Q: What is the target, and where does the binder sit?

A: It is a ricin B lectin domain-containing protein from Rhizobiaceae. A 70-residue minibinder is modelled against a patch of loops beside a strand tryptophan.

Q: Here is the target sequence: MTGINKPIALCFAVVTGVGAAFAQDLPKDPVAIKNGASGLCLDISQESQAEGAGVVQSECKDGDSRLWRIEQTDNGYRIVNKNSSLCLDVRGGSRANGTPAIQASCNDTADQLWRIASSGSGNSLANVKSNLCLNVPNSVRRPGIAIVQWPCRTSAGQSWGW

And here is the starting binder: MFSFAEFAKEHPKETAIVIELFKKYPKDFFDEDGKQLDIDGLIEKHDDELTDEQKSALKEFAEAVFAALQ

Predicted starting complex, target first:
């Protein structure tokens, strides 16, 4: 009765080769991704479906552009916008600080893959190509602020929850 | 465009604090290239030296700068 249907047993079973059955560690449905500093939602400027459209933070209102599917791959996590079916990416695949996040056609390149780690009460999202973290500049709380990559810190502006 | 004069008019107490901190840590207001405001970095670097009032003033300054860039 017993421990076989408990999360602890599932974590142990993953170590022993049952891990493929536990994709449930990530949400199956698209989720809002909320910033720890602002409480605002990761979104696409103007709710655009266009390749290259900028990623912003916005009020967490109804709308598919604020919803993201987090998908595990062998090399990191792919983060796909529900509205556009495009992947969270960094403009030009740049390694530079302050480079804007954008949505782009999903292509399995390192600039569209993210590492997830605990950070404060949420998670950091580090870009596999740049090793920089998804960041609200200076942890500002304003809607419409462009989201960028920046050196990874423990600041609330780099902590994301879902 | 951000105007420090307008910030000073609307936030006189915070302005005095920001000026004093800029005198003390001028390069830490910016990233390594001196091009982008890095108030989070300033606060992290000097966390044990800054009062809550100083941190609040710095955050208000960052908000004002980013509001003007909209």
């Amino acid at each position: 009765m017993t421990g076989i249907n408990k999360p602890i047993a599932l974590c142990f079973a993953v170590v022993t080769g049952v891990g493929a059955a536990f994709a449930q560690d990530l949400p199956k449905d698209p989720v809002a991704i909320k910033n720890g500093a602002s409480g605002l939602c990761l979104d696409i400027s103007q709710e655009s479906q266009a390749e290259g459209a900028g990623v912003v933070q916005s009020e967490c209102k109804d709308g598919d552009s604020r919803l993201w599917r987090i998908e595990q791959t062998d090399n990191g996590y792919r983060i796909v916008n529900k509205n556009s079916s495009l992947c969270l990416d960094v403009r030009g695949g740049s390694r530079a600080n302050g480079t804007p996040a954008i949505q782009a056609s999903c292509n399995d390149t390192a600039d569209q893959l993210w590492r997830i780690a605990s950070s404060g009460s949420g998670n950091s999202l580090a870009n596999v190509k740049s090793n920089l973290c998804l960041n609200v500049p200076n942890s500002v709380r304003r809607p419409g602020i462009a989201i960028v990559q920046w050196p990874c810190r423990t600041s609330a502006g780099q902590s994301w929850g879902w | 465009m951000f105007s420090f004069a307008e910030f000073a008019k609307e936030h006189p107490k915070e302005t005095a604090i920001v000026i004093e901190l800029f005198k003390k840590y001028p390069k830490d207001f910016f990233d390594e290239d001196g091009k982008q405001l890095d108030i989070d970095g300033l606060i992290e670097k000097h966390d044990d030296e800054l009062t809550d009032e100083q941190k609040s003033a710095l955050k208000e300054f960052a908000e004002a700068v980013f509001a003007a860039l909209q």

How are mutants judged?

A: Each is compared with the parent sequence, the best design so far. All structures and outcomes are computed, not measured by experiment.

Q: Binder D38 forms a salt bridge with target R153, and binder A67 rests on target R142. Does D38->L + A67->Y show enhanced affinity over the parent sequence?

A: No, predicted affinity is diminished. No reliable pose emerges. Losing the salt bridge may matter, but neither substitution is isolated.

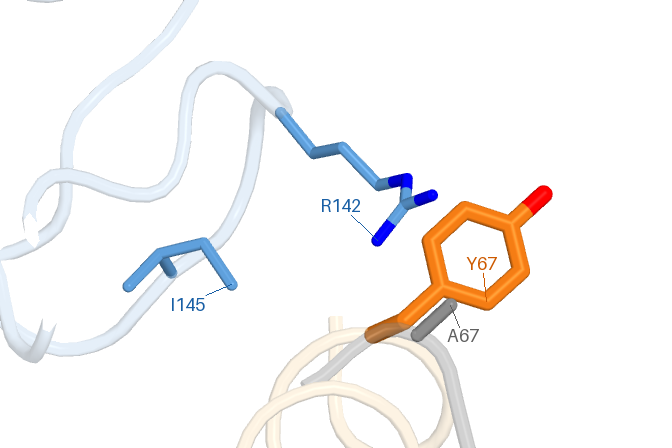
A67->Y near target R142 and I145, with the old side chain gray, the new one orange and target residues blue. Only one of the repeated predictions is pictured each time, with dashes for its possible hydrogen bonds; the discussion ignores those that don't recur across predictions.

Q: The backbone of binder loop residue L37 hydrogen-bonds to target N138. Would L37->K tighten or loosen the grip?

A: Loosen it, the predictions say, leaving the placement uncertain. Lysine has the same backbone, so leucine's side chain may help shape the loop.

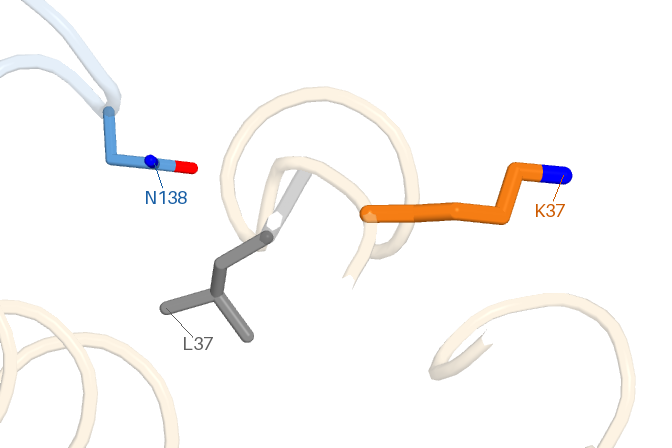
L37->K near target N138, overlaid on the parent's pose.

Q: Binder D38 and E44, the latter in helix 3, both pair with target R153. Is D38->S + E44->I an improvement?

A: No, it's a predicted step backward, without a dependable pose. Removing both acids probably leaves that arginine short of partners.

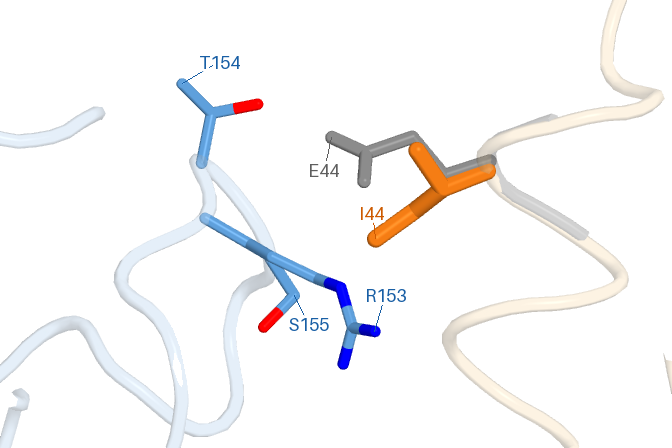
E44->I near target R153, T154 and S155, overlaid on the parent's pose.

Q: Binder A62, in helix 4, just grazes target N138 and V140. Does A62->E enhance affinity?

A: No, computed affinity is diminished. The pose is unresolved, but a larger, charged side chain may fit poorly here.

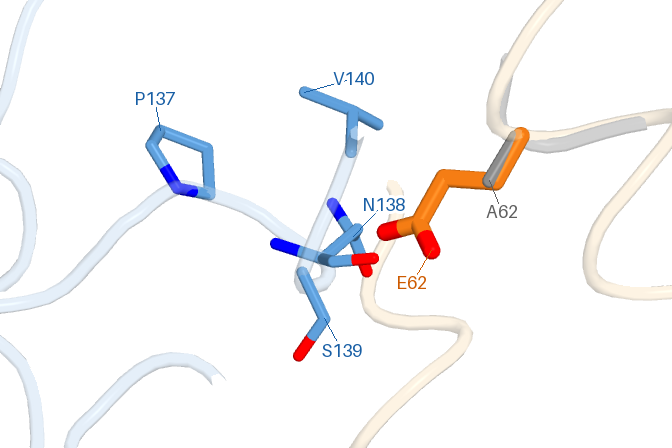
A62->E near target P137 through V140, overlaid on the parent's pose.

Q: Binder D40, in helix 3, lies against target N138, bonds to it through the backbone, and hydrogen-bonds to target S139. Would D40->P tighten or loosen the grip?

A: Loosen it, by prediction, with no trustworthy arrangement. Proline lacks both a backbone NH and a carboxylate, so it likely cannot keep those bonds.

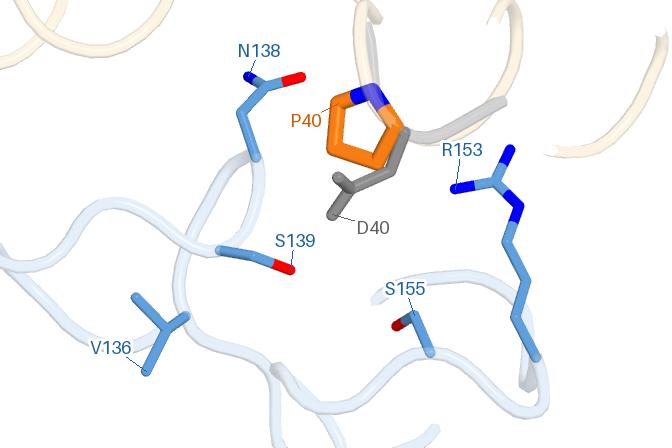
D40->P near target N138, S139 and R153, overlaid on the parent's pose.

Q: Is D38->N alone an improvement, at the binder position that pairs with target R153?

A: No, it's a computed step backward, and the docking is unclear. Asparagine keeps roughly the same shape, suggesting that the charge matters.

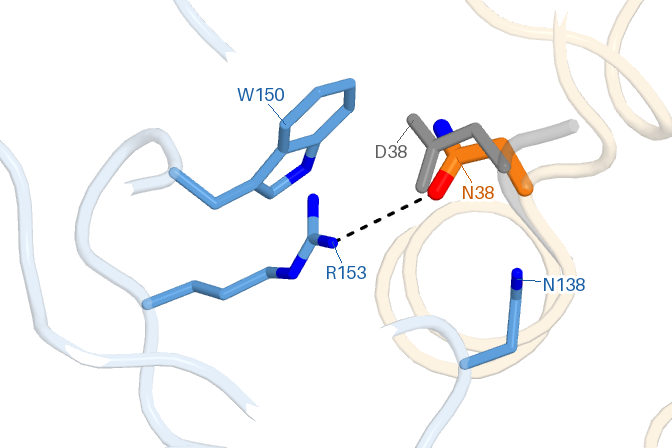
D38->N near target N138, W150 and R153.

Q: Does D38->A + E44->K, replacing the binder's acidic partners of target R153, enhance affinity?

A: No, expected affinity is diminished. No convincing pose appears. Both acids are gone, and lysine might also repel the arginine.

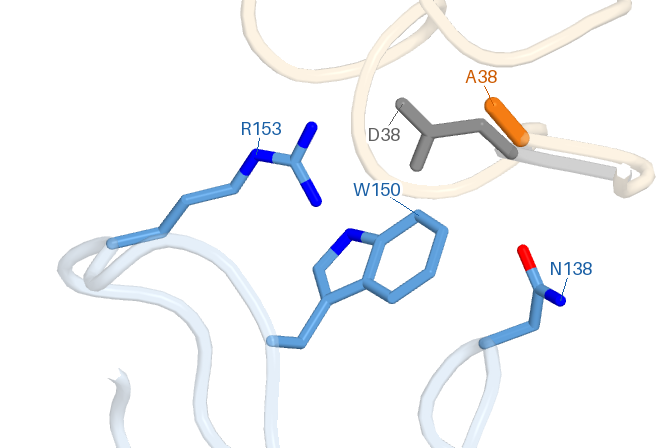
D38->A near target N138, W150 and R153, overlaid on the parent's pose.

Q: Binder loop residue Q36 lies against target W150. Would Q36->F tighten or loosen the grip?

A: Tighten it greatly, in the predictions, and this mutant becomes the parent sequence. F36 keeps the tryptophan contact and also reaches target G98. An aromatic ring probably covers this surface better than a flexible amide.

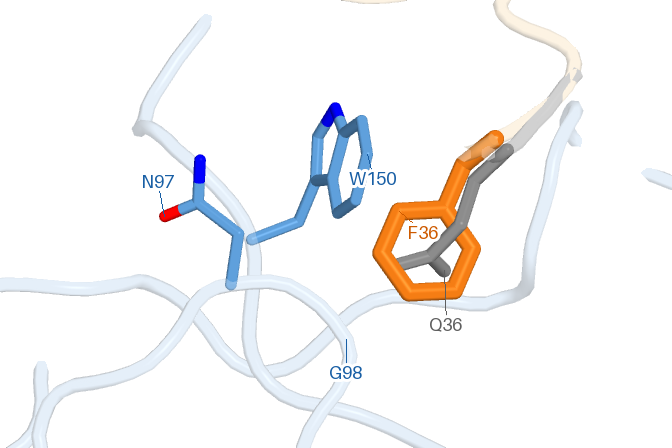
Q36->F near target N97, G98 and W150.

Q: Binder D40 now touches target R153 as well as N138 and S139. Binder F66, in helix 4, covers target P137, N138, V140 and I145. Is D40->N + F66->V an improvement?

A: No, it's a large predicted step backward. N40 loses the bond to target S139's backbone, and V66 no longer reaches target N138. Binder E44 and E63 stop packing against target R153 and R141, respectively, though binder Q70 gains a bond to target A146's backbone. Either substitution could be responsible.

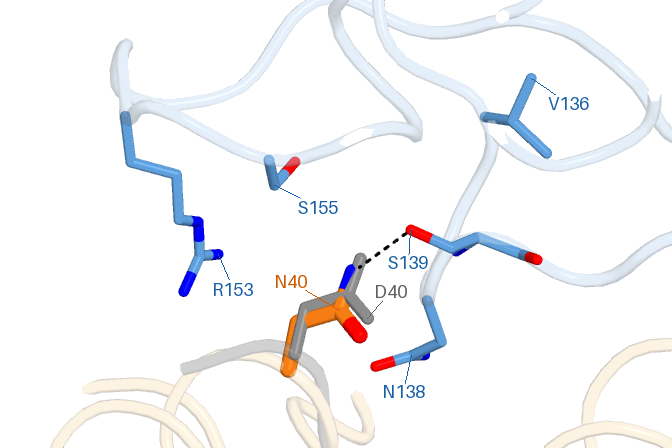
D40->N near target N138, S139 and R153.

Q: Does F66->E alone, on that same largely nonpolar target patch, enhance affinity?

A: No, predicted affinity is sharply diminished. There is no reliable pose, so contacts cannot explain why.

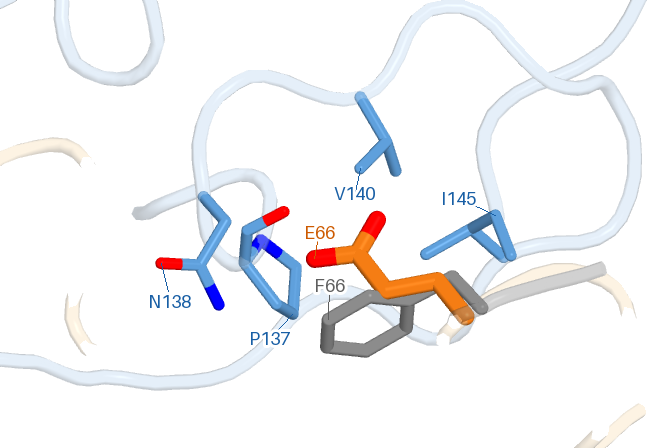
F66->E near target P137, N138, V140 and I145, overlaid on the parent's pose.

Q: Binder F36 meets target G98 and W150, while binder D38 touches that tryptophan and pairs with target R153. Would F36->R + D38->R tighten or loosen the grip?

A: Loosen it severely, as modelled, with no settled placement. Losing the ring and putting positive charge beside the target's arginine could both contribute.

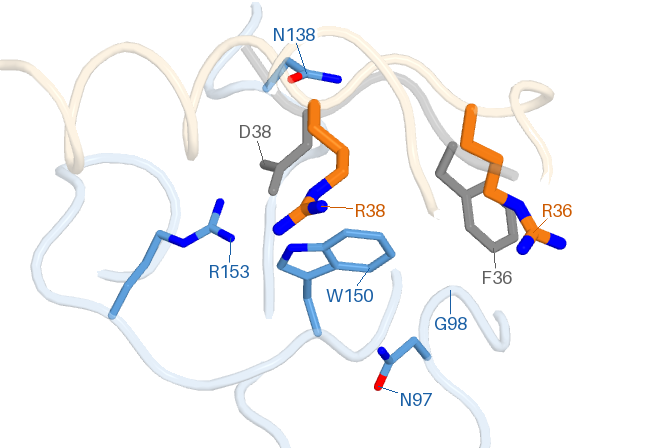
F36->R + D38->R near target G98, W150 and R153, overlaid on the parent's pose.

Q: Binder D40 bonds to target N138 and S139 and touches target R153. Is D40->Q an improvement?

A: No, it's a major step backward in the predictions, and the binder's position is uncertain. A longer, neutral side chain may be unable to reproduce aspartate's bonds to target S139.

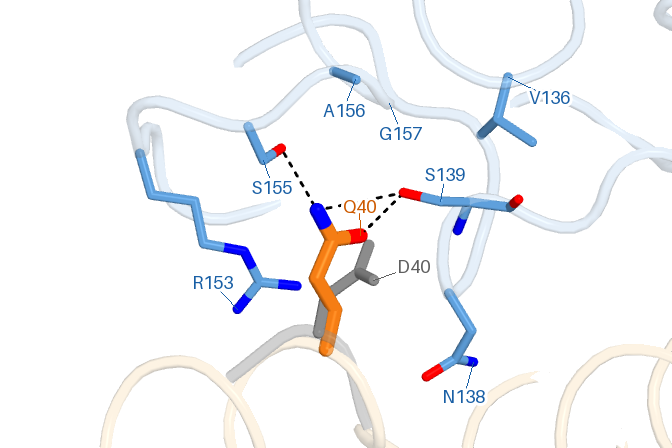
D40->Q near target N138, S139, R153 and S155.

Q: Binder loop residue E32 makes no lasting target contact, while binder F66 still covers its patch. Does E32->P + F66->Q enhance affinity?

A: Yes, predicted affinity is enhanced, and both substitutions enter the parent sequence. P32 has no stable contact either, and Q66 retains only target P137 and V140. Binder A62 settles against target N138, while binder E44 and E63 lose their packing on target R153 and R141. These contacts don't explain the gain. Proline might stiffen the loop, but its effect is not isolated.

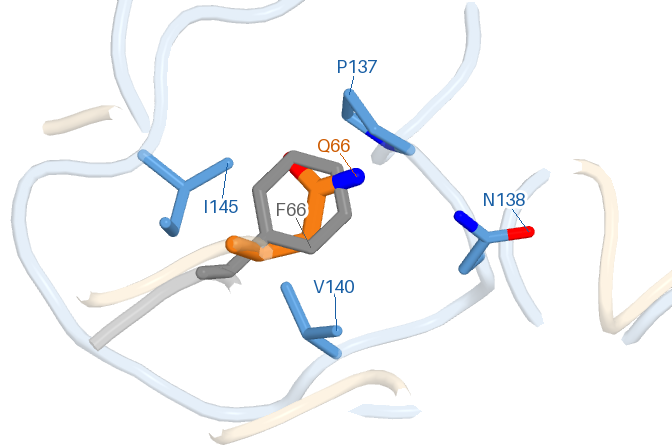
F66->Q near target P137, N138, V140 and I145.

Q: Binder E10, in helix 1, has no persistent target contact, and binder Q66 rests on target P137 and V140. Would E10->K + Q66->E tighten or loosen the grip?

A: Tighten it, as computed, and both join the parent sequence. K10 finds no steady partner on the target. E66 keeps both contacts and adds a hydrogen bond to target N138, which may help, though neither substitution can be credited alone. Glutamate here fares badly as the single F66->E mutant, so its effect may depend on binder P32 or K10.

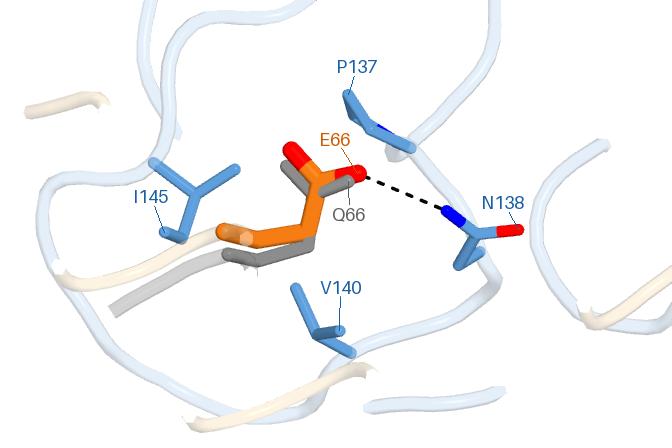
Q66->E near target P137, N138, V140 and I145.

Q: Binder F36 lies against target G98 and W150, and binder A67, in helix 4, against target R142. Is F36->K + A67->E an improvement?

A: No, it's a big computed step backward. K36 keeps target W150 but loses G98. E67 adds a salt bridge with target R142, and binder Q70 gains bonds to the backbone of target P143 and G144. Losing the aromatic ring probably outweighs these additions, although E67 could carry a cost of its own.

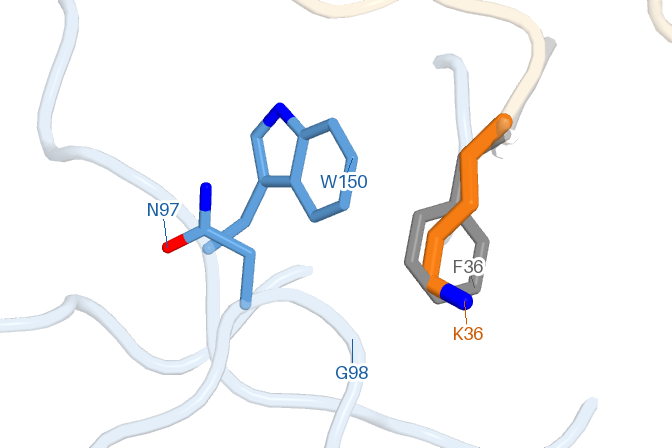
F36->K near target N97, G98 and W150.

Q: Binder G41, in helix 3, only brushes target R153. Binder Q70, at the chain's end, touches target I145 and bonds to target A146's backbone. Does G41->Q + Q70->P enhance affinity?

A: No, modelled affinity is greatly diminished. Q41 still only brushes the arginine, and P70 holds no lasting contact. The binder shifts, and its D40 loses the backbone bond to target N138. Proline cannot donate glutamine's hydrogen bond, and extra bulk at 41 may disturb its neighbour, so either could contribute.

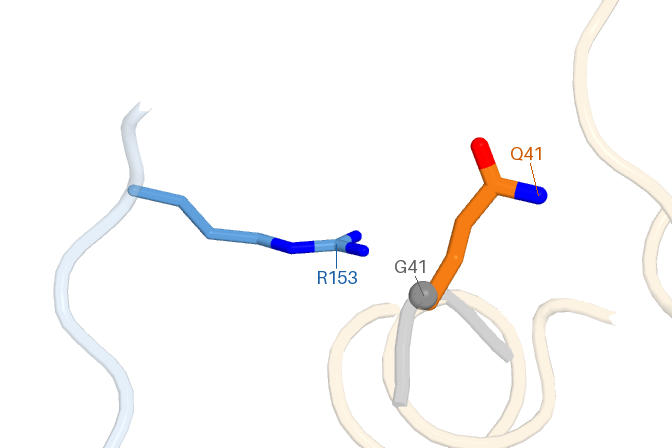
G41->Q near target R153.

Q: Which design is best overall?

A: The one carrying E10->K + E32->P + Q36->F + F66->E relative to the start. It is predicted to bind far better than the starting binder, with a confidently modelled interface. Its sequence is: MFSFAEFAKKHPKETAIVIELFKKYPKDFFDPDGKFLDIDGLIEKHDDELTDEQKSALKEFAEAVEAALQ

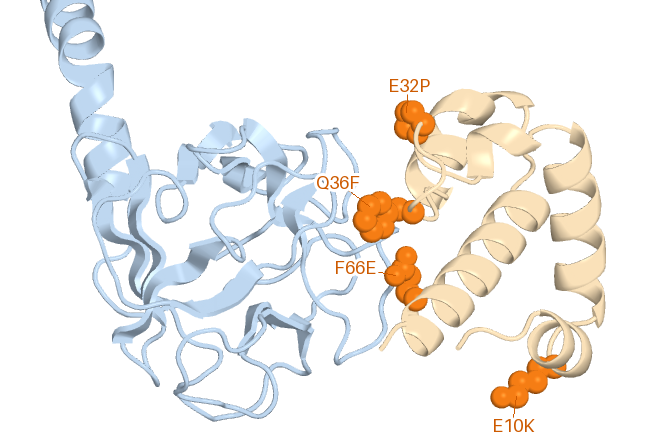
The final complex, with the target pale blue, the binder pale orange and side chains that differ from the start as orange spheres.

Q: What does this target want from a binder?

A: The predictions favor an aromatic ring at binder position 36, against target G98 and W150, and aspartates at binder 38 and 40, for target R153 and S139. The backbone of binder L37, I39 and D40 holds target N138. Binder helix 4 adds small alanines at 62 and 67, with E63 beside target V140 and R141, while binder Q70 reaches target I145 and A146. Binder position 66 covers target P137 and V140, and its preference seems to depend on context: glutamate is favored only in the design that also has P32 and K10.

The predictions argue against removing the binder's aspartates at 38 or 40, or placing lysine at 37 or glutamate at 62. Positive charge at 36 and the G41->Q + Q70->P combination also look unfavorable, though that evidence comes only from paired substitutions.